The binder covers a largely helical surface of a DUF2949 domain-containing protein from Cyanophyceae. Aromatic and aliphatic side chains form the middle of this patch, with polar and acidic residues around them. The binder, an 87-residue miniprotein, meets it with its first and third helices. All structures and binding outcomes described here come from computational prediction, not from measurement.

Target sequence: MPSQRQKQLIEFLQTELAVSSEAIAMGLRKAGQTTNLLPMALWQYGLVSTEQLSQIFDWLEEFGPAAP

Starting binder sequence: SKKSKELEKKMVYLFKILLKTLKFYAKQAGVLNEPEIKDFITKYTRILSQNKDFSKEDLKLIQSDFDTIFKLLFDVIAILEKQEENN

Structure prediction before any mutation:
């Protein structure tokens, strides 16, 4: 289940935000086991802008309905 | 005045994004109702819902609490990392 949401997020990053595969790979390495921290890792290391971070969280709230 | 207004807008926008980020991760971590986090989010949700110019007092609060919002955000991130480590 977590890997399906992770794959959907990665696809959004690549297709809608044009985040490079290299940047995503680095973000995943920094997020470690906690894949829902990928957006924060990308932002912390300058791989996405603050505006892109806002778009990521908008997407997660709209298309990530697996809220507890 | 116009330059000052532009800088204030950018500062407030960043703070809004950080608050959105804090709310998202606090919910994921199950700590949204912890008093410190709940009180901070409630306070700034009300202040930031205004669509008009912010008062000097509100701008001072936002500016002074940048360190606080980062602290709370990283505290919540550490909780999430601990939860995933145990799984």
């Amino acid at each position: 289940m977590p890997s399906q949401r992770q794959k959907q997020l990665i696809e959004f990053l690549q297709t809608e935000l044009a985040v490079s595969s290299e940047a995503i790979a680095m973000g995943l390495r920094k997020a470690g086991q906690t894949t829902n921290l990928l957006p924060m890792a990308l932002w912390q290391y300058g791989l996405v802008s603050t505006e892109q971070l806002s778009q990521i969280f908008d997407w997660l709230e709209e298309f990530g309905p697996a809220a507890p | 005045s116009k330059k000052s207004k532009e800088l204030e807008k950018k500062m407030v926008y960043l703070f809004k994004i950080l608050l959105k980020t804090l709310k998202f991760y606090a919910k994921q971590a199950g700590v949204l109702n912890e008093p410190e986090i709940k009180d901070f989010i409630t306070k700034y949700t009300r202040i930031l819902s205004q669509n008009k110019d912010f008062s000097k007092e509100d701008l001072k609060l936002i500016q002074s609490d940048f360190d606080t919002i980062f602290k709370l955000l990283f505290d919540v991130i550490a909780i999430l990392e601990k939860q995933e480590e145990n799984n």

Each variant is made from the best design so far, called the parent, and compared with it. Edited residues always belong to the binder, and the residues they touch belong to the target. Edited positions 13 to 27 lie in helix 1, and 70 to 85 in helix 3.

The first variant is F24V+Y25F+K27L+I77A. Phe24 rests on the target's Phe57 and Leu60, while Tyr25 hydrogen-bonds to the Asn36 backbone and touches Leu37, Met40 and Phe57. Lys27 grazes Pro68, and Ile77 covers Leu37 and Met40. For this variant, binding probably deteriorates. No reliable pose emerges, though shrinking two hydrophobic side chains plausibly leaves the interface underpacked.

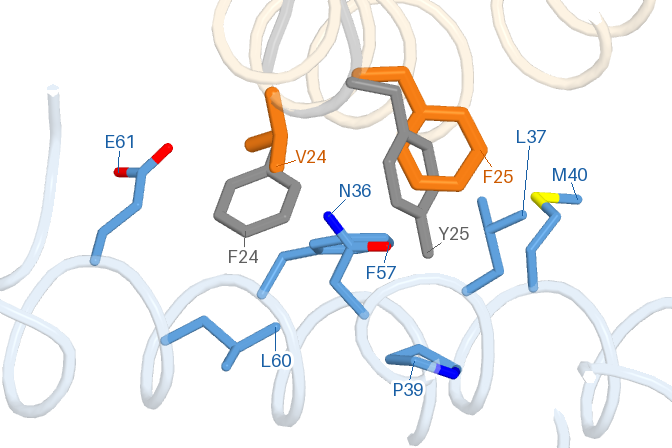
Y25F and F24V overlaid on the parent's pose near the target's Asn36, Phe57 and Leu60, with old side chains gray, new ones orange and target residues blue. Throughout, dashed lines are the polar contacts of just the one model drawn; the text goes by what most predictions agree on, which may be fewer bonds.

In T21A+F24Y, the edits replace Thr21, which lies against Met40 and Phe57, and the neighboring Phe24. In silico, the pair should raise affinity greatly, and it becomes the parent. The pose shifts: Ala21 retains Phe57, Tyr24 extends its contacts to Glu61 and Pro65, and the binder's Leu14 reaches the target's Trp43. A smaller residue at 21 may let the helix settle differently, while the tyrosine hydroxyl suits the polar rim, but their contributions cannot be separated.

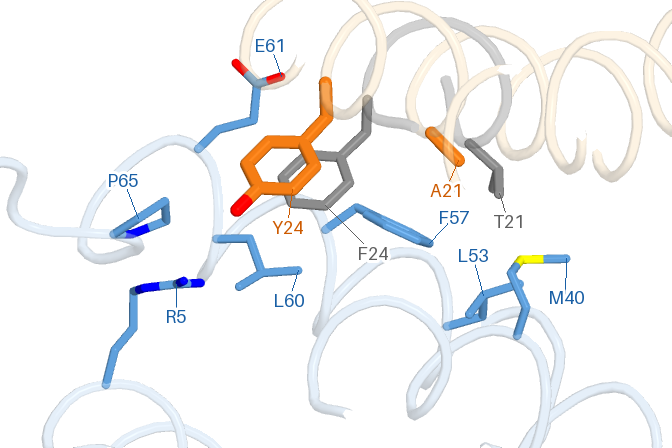
F24Y and T21A beside the target's Met40, Phe57, Leu60, Glu61 and Pro65.

Y13Q+A21M alters Tyr13, which touches Thr50, and Ala21, which touches Phe57. The predicted consequence is greatly weakened binding. Gln13 keeps Thr50 and Met21 adds Met40, but the binder's Phe70, Leu73 and Phe74 each lose a contact. The longer side chain at 21 may push helix 3 off its footing.

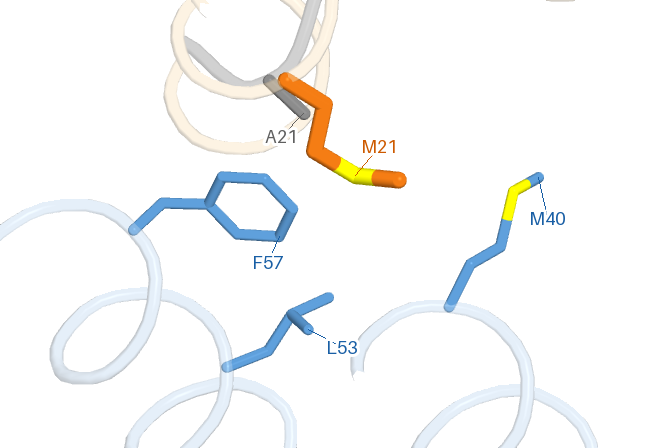
A21M with the target's Met40, Leu53 and Phe57.

L14I+A21V+Y25R+L73F changes Leu14 on Trp43, Ala21 on Phe57, Tyr25 on Asn36 and Phe57, and Leu73 on Met40. On this prediction, the edits would make binding much weaker. The binder cannot be placed with confidence; crowding at 21 and a charge beside the hydrophobic patch are both possible causes.

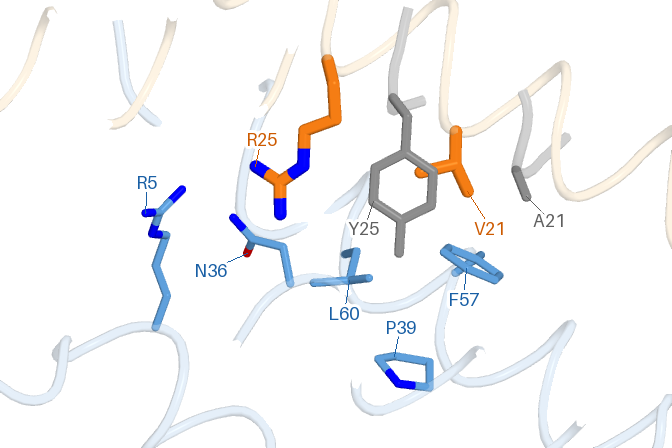
Y25R and A21V near the target's Asn36, Pro39 and Phe57.

Y13L+I17T+K27R+F74Y involves Tyr13 on Thr50, Ile17 on Thr50, Leu53 and Ser54, and Phe74 on Leu37 and Met40; Lys27 has no stable partner. Versus the parent, this variant is expected to bind better, and it is carried forward. Arg27 forms a salt bridge with Glu61, Leu13 adds Glu51, and Thr17 keeps the isoleucine's partners, while Tyr74 only brushes Met40. The charge pair is an attractive explanation, although it is not isolated from the other edits.

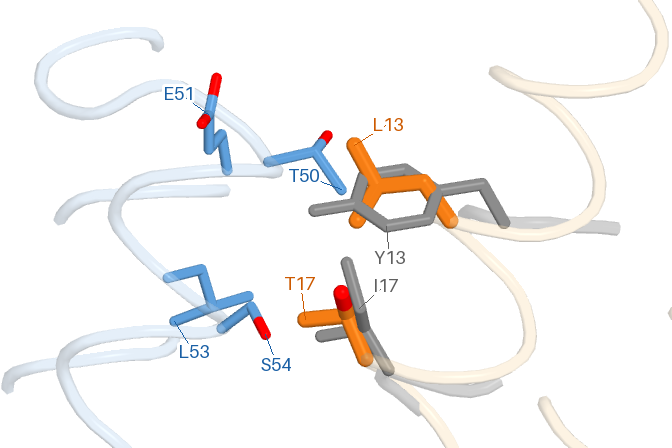
I17T and Y13L against the target's Thr50, Glu51, Leu53 and Ser54.

A21W+Y25V+I77Q+E81Y replaces Ala21 on Phe57, Tyr25 across Asn36, Leu37, Met40 and Phe57, Ile77 on Leu37, and Glu81 on Thr34 and Leu37. Binding to the target probably deteriorates sharply. Trp21 reaches Met40, but Val25 has no lasting contact; Gln77 stays on Leu37 and Tyr81 keeps only Thr34. Bulk at 21 apparently cannot substitute for packing at 25.

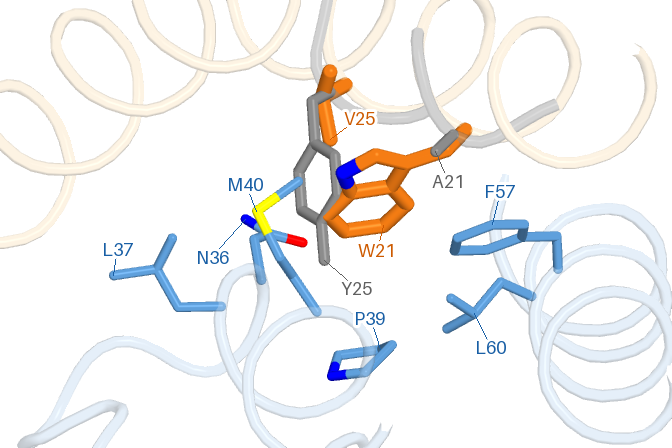
A21W and Y25V among the target's Asn36, Leu37, Met40 and Phe57.

A21E+L80I pairs an edit at Ala21, facing Phe57, with one at Leu80, which skims Thr34 and Asn36. In silico, these edits should lower affinity substantially. No dependable pose results. Glu21 is the likelier cause, since burying a carboxylate against an aromatic ring costs its hydration.

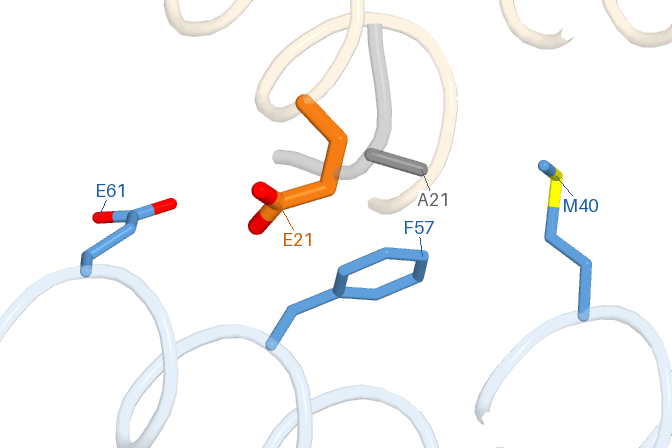
A21E near the target's Met40, Phe57 and Glu61.

T17H+Y25Q exchanges Thr17, set among Thr50, Leu53 and Ser54, and Tyr25, which spans from Asn36 to Phe57. The computed consequence is a large loss of binding strength. The arrangement of the complex is left uncertain. Histidine may be too bulky for the site at 17, and glutamine offers little hydrophobic surface.

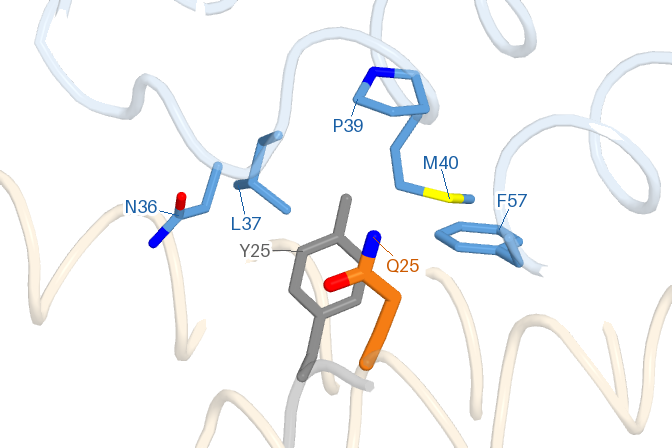
Y25Q with the target's Asn36, Leu37, Pro39, Met40 and Phe57.

Y25Q+E81Y combines the same edit at Tyr25 with replacement of Glu81, which lies along Thr34 and Leu37. On this prediction, binding would be weaker. Gln25 preserves the Asn36 hydrogen bond and the Phe57 contact but gives up Leu37 and Met40, and Tyr81 touches only Leu37. The hydrogen bond seems insufficient without the packing. The milder loss also suggests that His17 contributes to the preceding result.

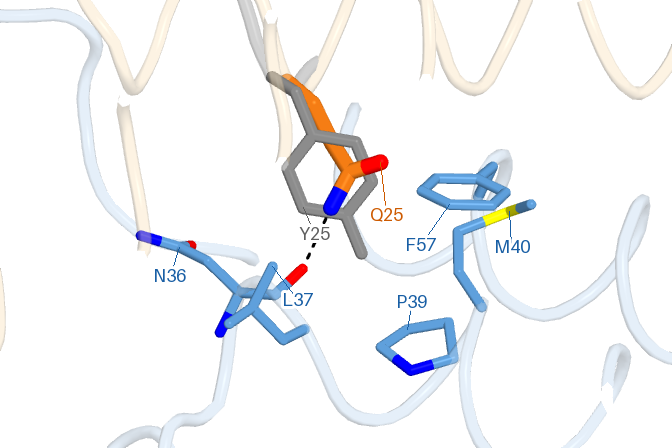
Y25Q beside the target's Asn36, Leu37, Met40 and Phe57.

Y25F+F70L removes the Tyr25 hydroxyl, its link to the Asn36 backbone, and shortens Phe70, which leans on Trp43. Versus the parent, the variant is predicted to bind worse. Phe25 retains all the ring's packing without the hydrogen bond, whereas Leu70 no longer holds Trp43. Either loss could be responsible.

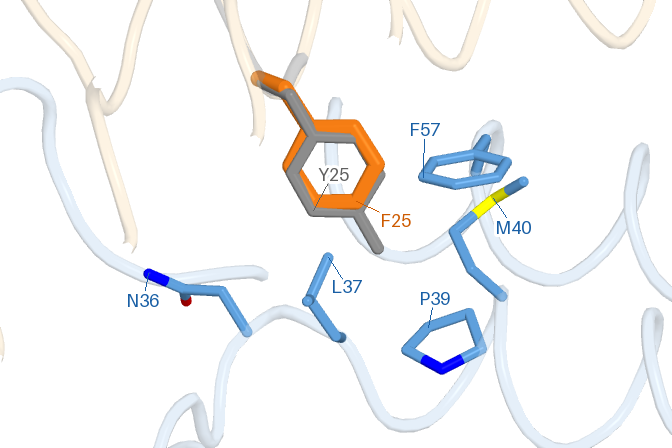
Y25F against the target's Asn36, Leu37, Met40 and Phe57.

L13V+K20E alters Leu13, on Thr50 and Glu51, and Lys20, which hydrogen-bonds to Ser54, lies across Phe57 and forms a salt bridge with Asp58. For this variant, binding probably declines steeply. Val13 scarcely reaches Thr50, and Glu20 keeps none of the lysine's contacts. The reversed charge is presumably repelled by Asp58.

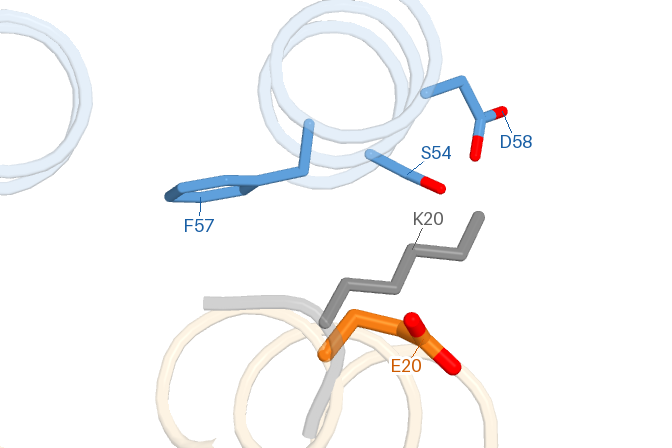
K20E facing the target's Ser54, Phe57 and Asp58.

I77M+E84A changes Ile77, which touches Leu37, and Glu84, which touches Thr34. In silico, the pair should raise affinity, and it becomes the new parent. Met77 covers both Leu37 and Met40, while Ala84 sits against Gln33 and Thr34. A flexible, unbranched side chain may fill the hydrophobic space better, and alanine may fit more easily beside the loop; either could account for the gain.

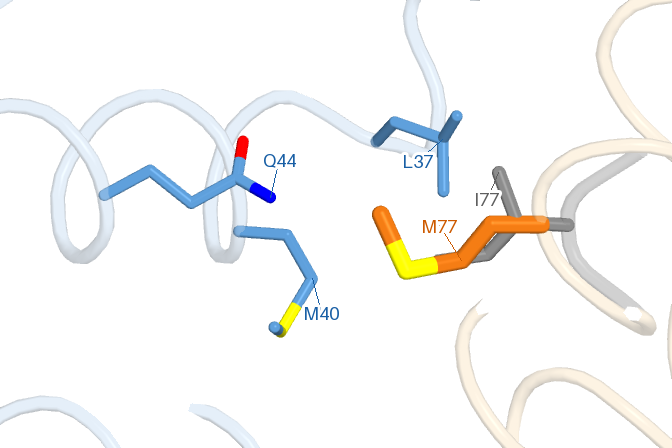
I77M with the target's Leu37, Met40 and Gln44.

L13H+M77V replaces Leu13 on Thr50 and Glu51, and Met77 on Leu37 and Met40. The modelled consequence is weakened binding. His13 gains a hydrogen bond to Glu51, but Val77 falls short of Met40. The binder's Phe70 also leaves Trp43, and its Tyr74 loses a hydrogen bond that the parent makes to Gln44. Loosening of helix 3 may outweigh the new polar contact.

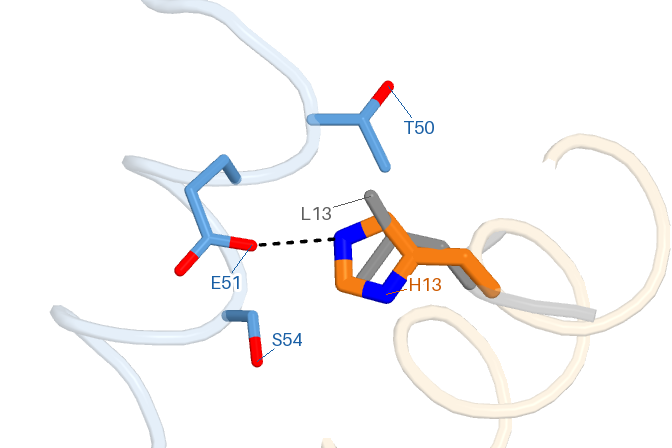
L13H beside the target's Thr50, Glu51 and Ser54.

L13V+L18I+Y24D+A84I affects Leu13 on Thr50 and Glu51, Leu18 at the fringe of Trp43, Tyr24 on Phe57 and Leu60, and Ala84 on Gln33 and Thr34. On this prediction, the edits would make binding far weaker. Ile18 and Ile84 keep their predecessors' contacts, but Val13 recedes, Asp24 loses Leu60, and the salt bridge from Arg27 to the target's Glu61 disappears. Exchanging a ring for an acid near Glu61 plausibly harms both packing and electrostatics.

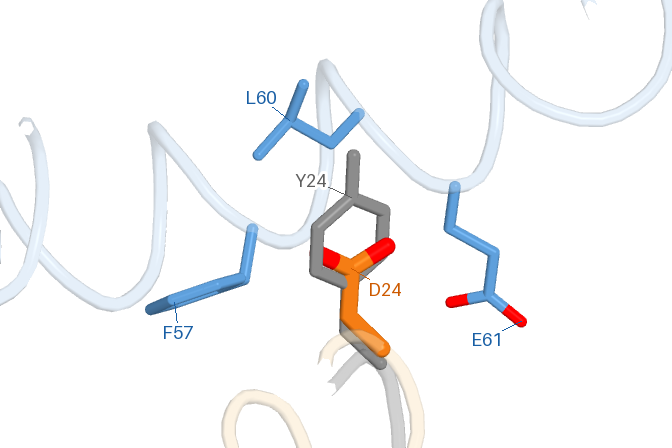
Y24D near the target's Phe57, Leu60 and Glu61.

L18M+Y25I changes Leu18, marginally in touch with Trp43, and Tyr25, bonded to Asn36 and resting on Leu37, Met40 and Phe57. The variant is expected to bind about as well as the parent, which is retained. Met18 engages Trp43, while Ile25 holds Leu37 and Met40 but loses Phe57 and the hydrogen bond. Tyrosine is therefore apparently replaceable, although Met18 may be compensating.

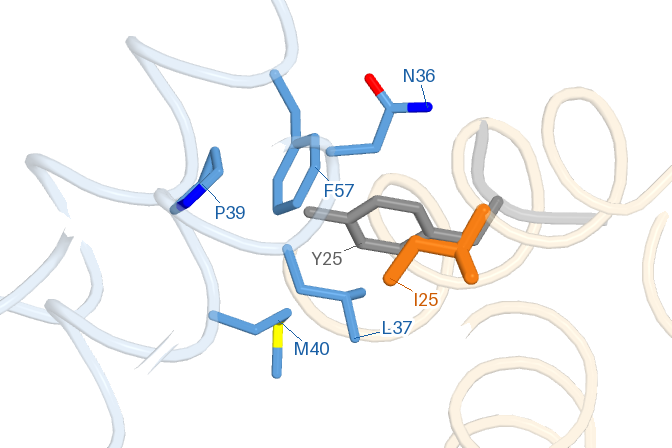
Y25I with the target's Asn36, Leu37, Met40 and Phe57.

Y25K+M77L+E81L+E85T replaces the same Tyr25, together with Met77 on Leu37 and Met40, Glu81 on Thr34 and Leu37, and Glu85, which grazes Gln33. Binding to the target probably deteriorates severely. Leu77 keeps both partners, but Leu81 and Thr85 make no persistent contact, and Lys25 retains only the Asn36 hydrogen bond. As with glutamine, that bond seems unable to offset lost hydrophobic packing.

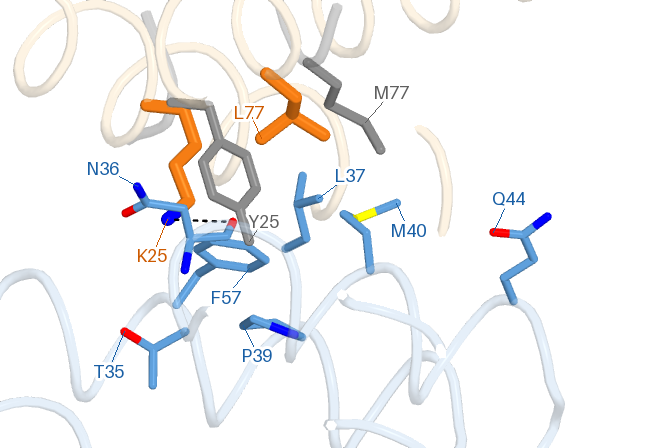
Y25K and M77L around the target's Asn36, Leu37, Met40, Gln44 and Phe57.

The best design overall carries Y13L+I17T+T21A+F24Y+K27R+F74Y+I77M+E84A. Its interface is modelled with confidence, and it is predicted to bind far better than the starting binder.

Final binder sequence: SKKSKELEKKMVLLFKTLLKALKYYARQAGVLNEPEIKDFITKYTRILSQNKDFSKEDLKLIQSDFDTIFKLLYDVMAILEKQAENN

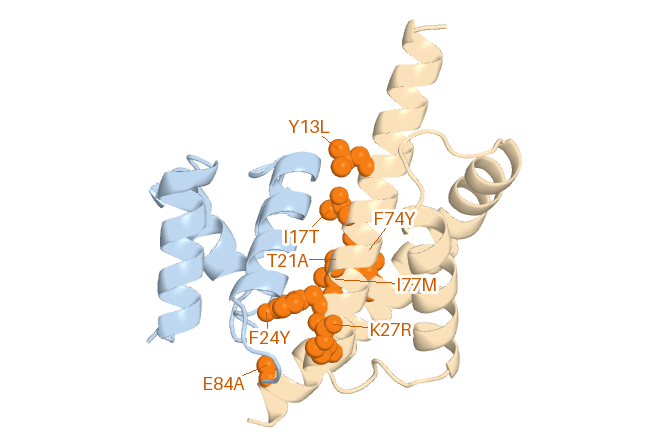
The final complex, with the target pale blue, the binder pale orange and the side chains that differ from the start as orange spheres.

Since every variant combines edits, preferences at single positions remain inferences. The predictions favor close hydrophobic coverage of the target's Leu37, Met40, Phe57 and Leu60. On the binder, this means a small residue at 21, an aromatic ring at 24, tyrosine or possibly isoleucine at 25, and a side chain long enough to reach Met40 at 77. The binder's Leu14 and Phe70 cover Trp43, and its Leu13 and compact Thr17 fit around Thr50.

At the rim, the predictions favor positive charges at binder positions 20 and 27, opposite the target's Asp58 and Glu61. Tyr74 supplies a hydrogen bond to the target's Gln44, and Glu81 and Ala84 lie along the loop at Thr34. They disfavor bulk or charge at 21, acids at 20 or 24, valine at 13, and polar or charged replacements at 25 that keep a hydrogen bond at the expense of packing.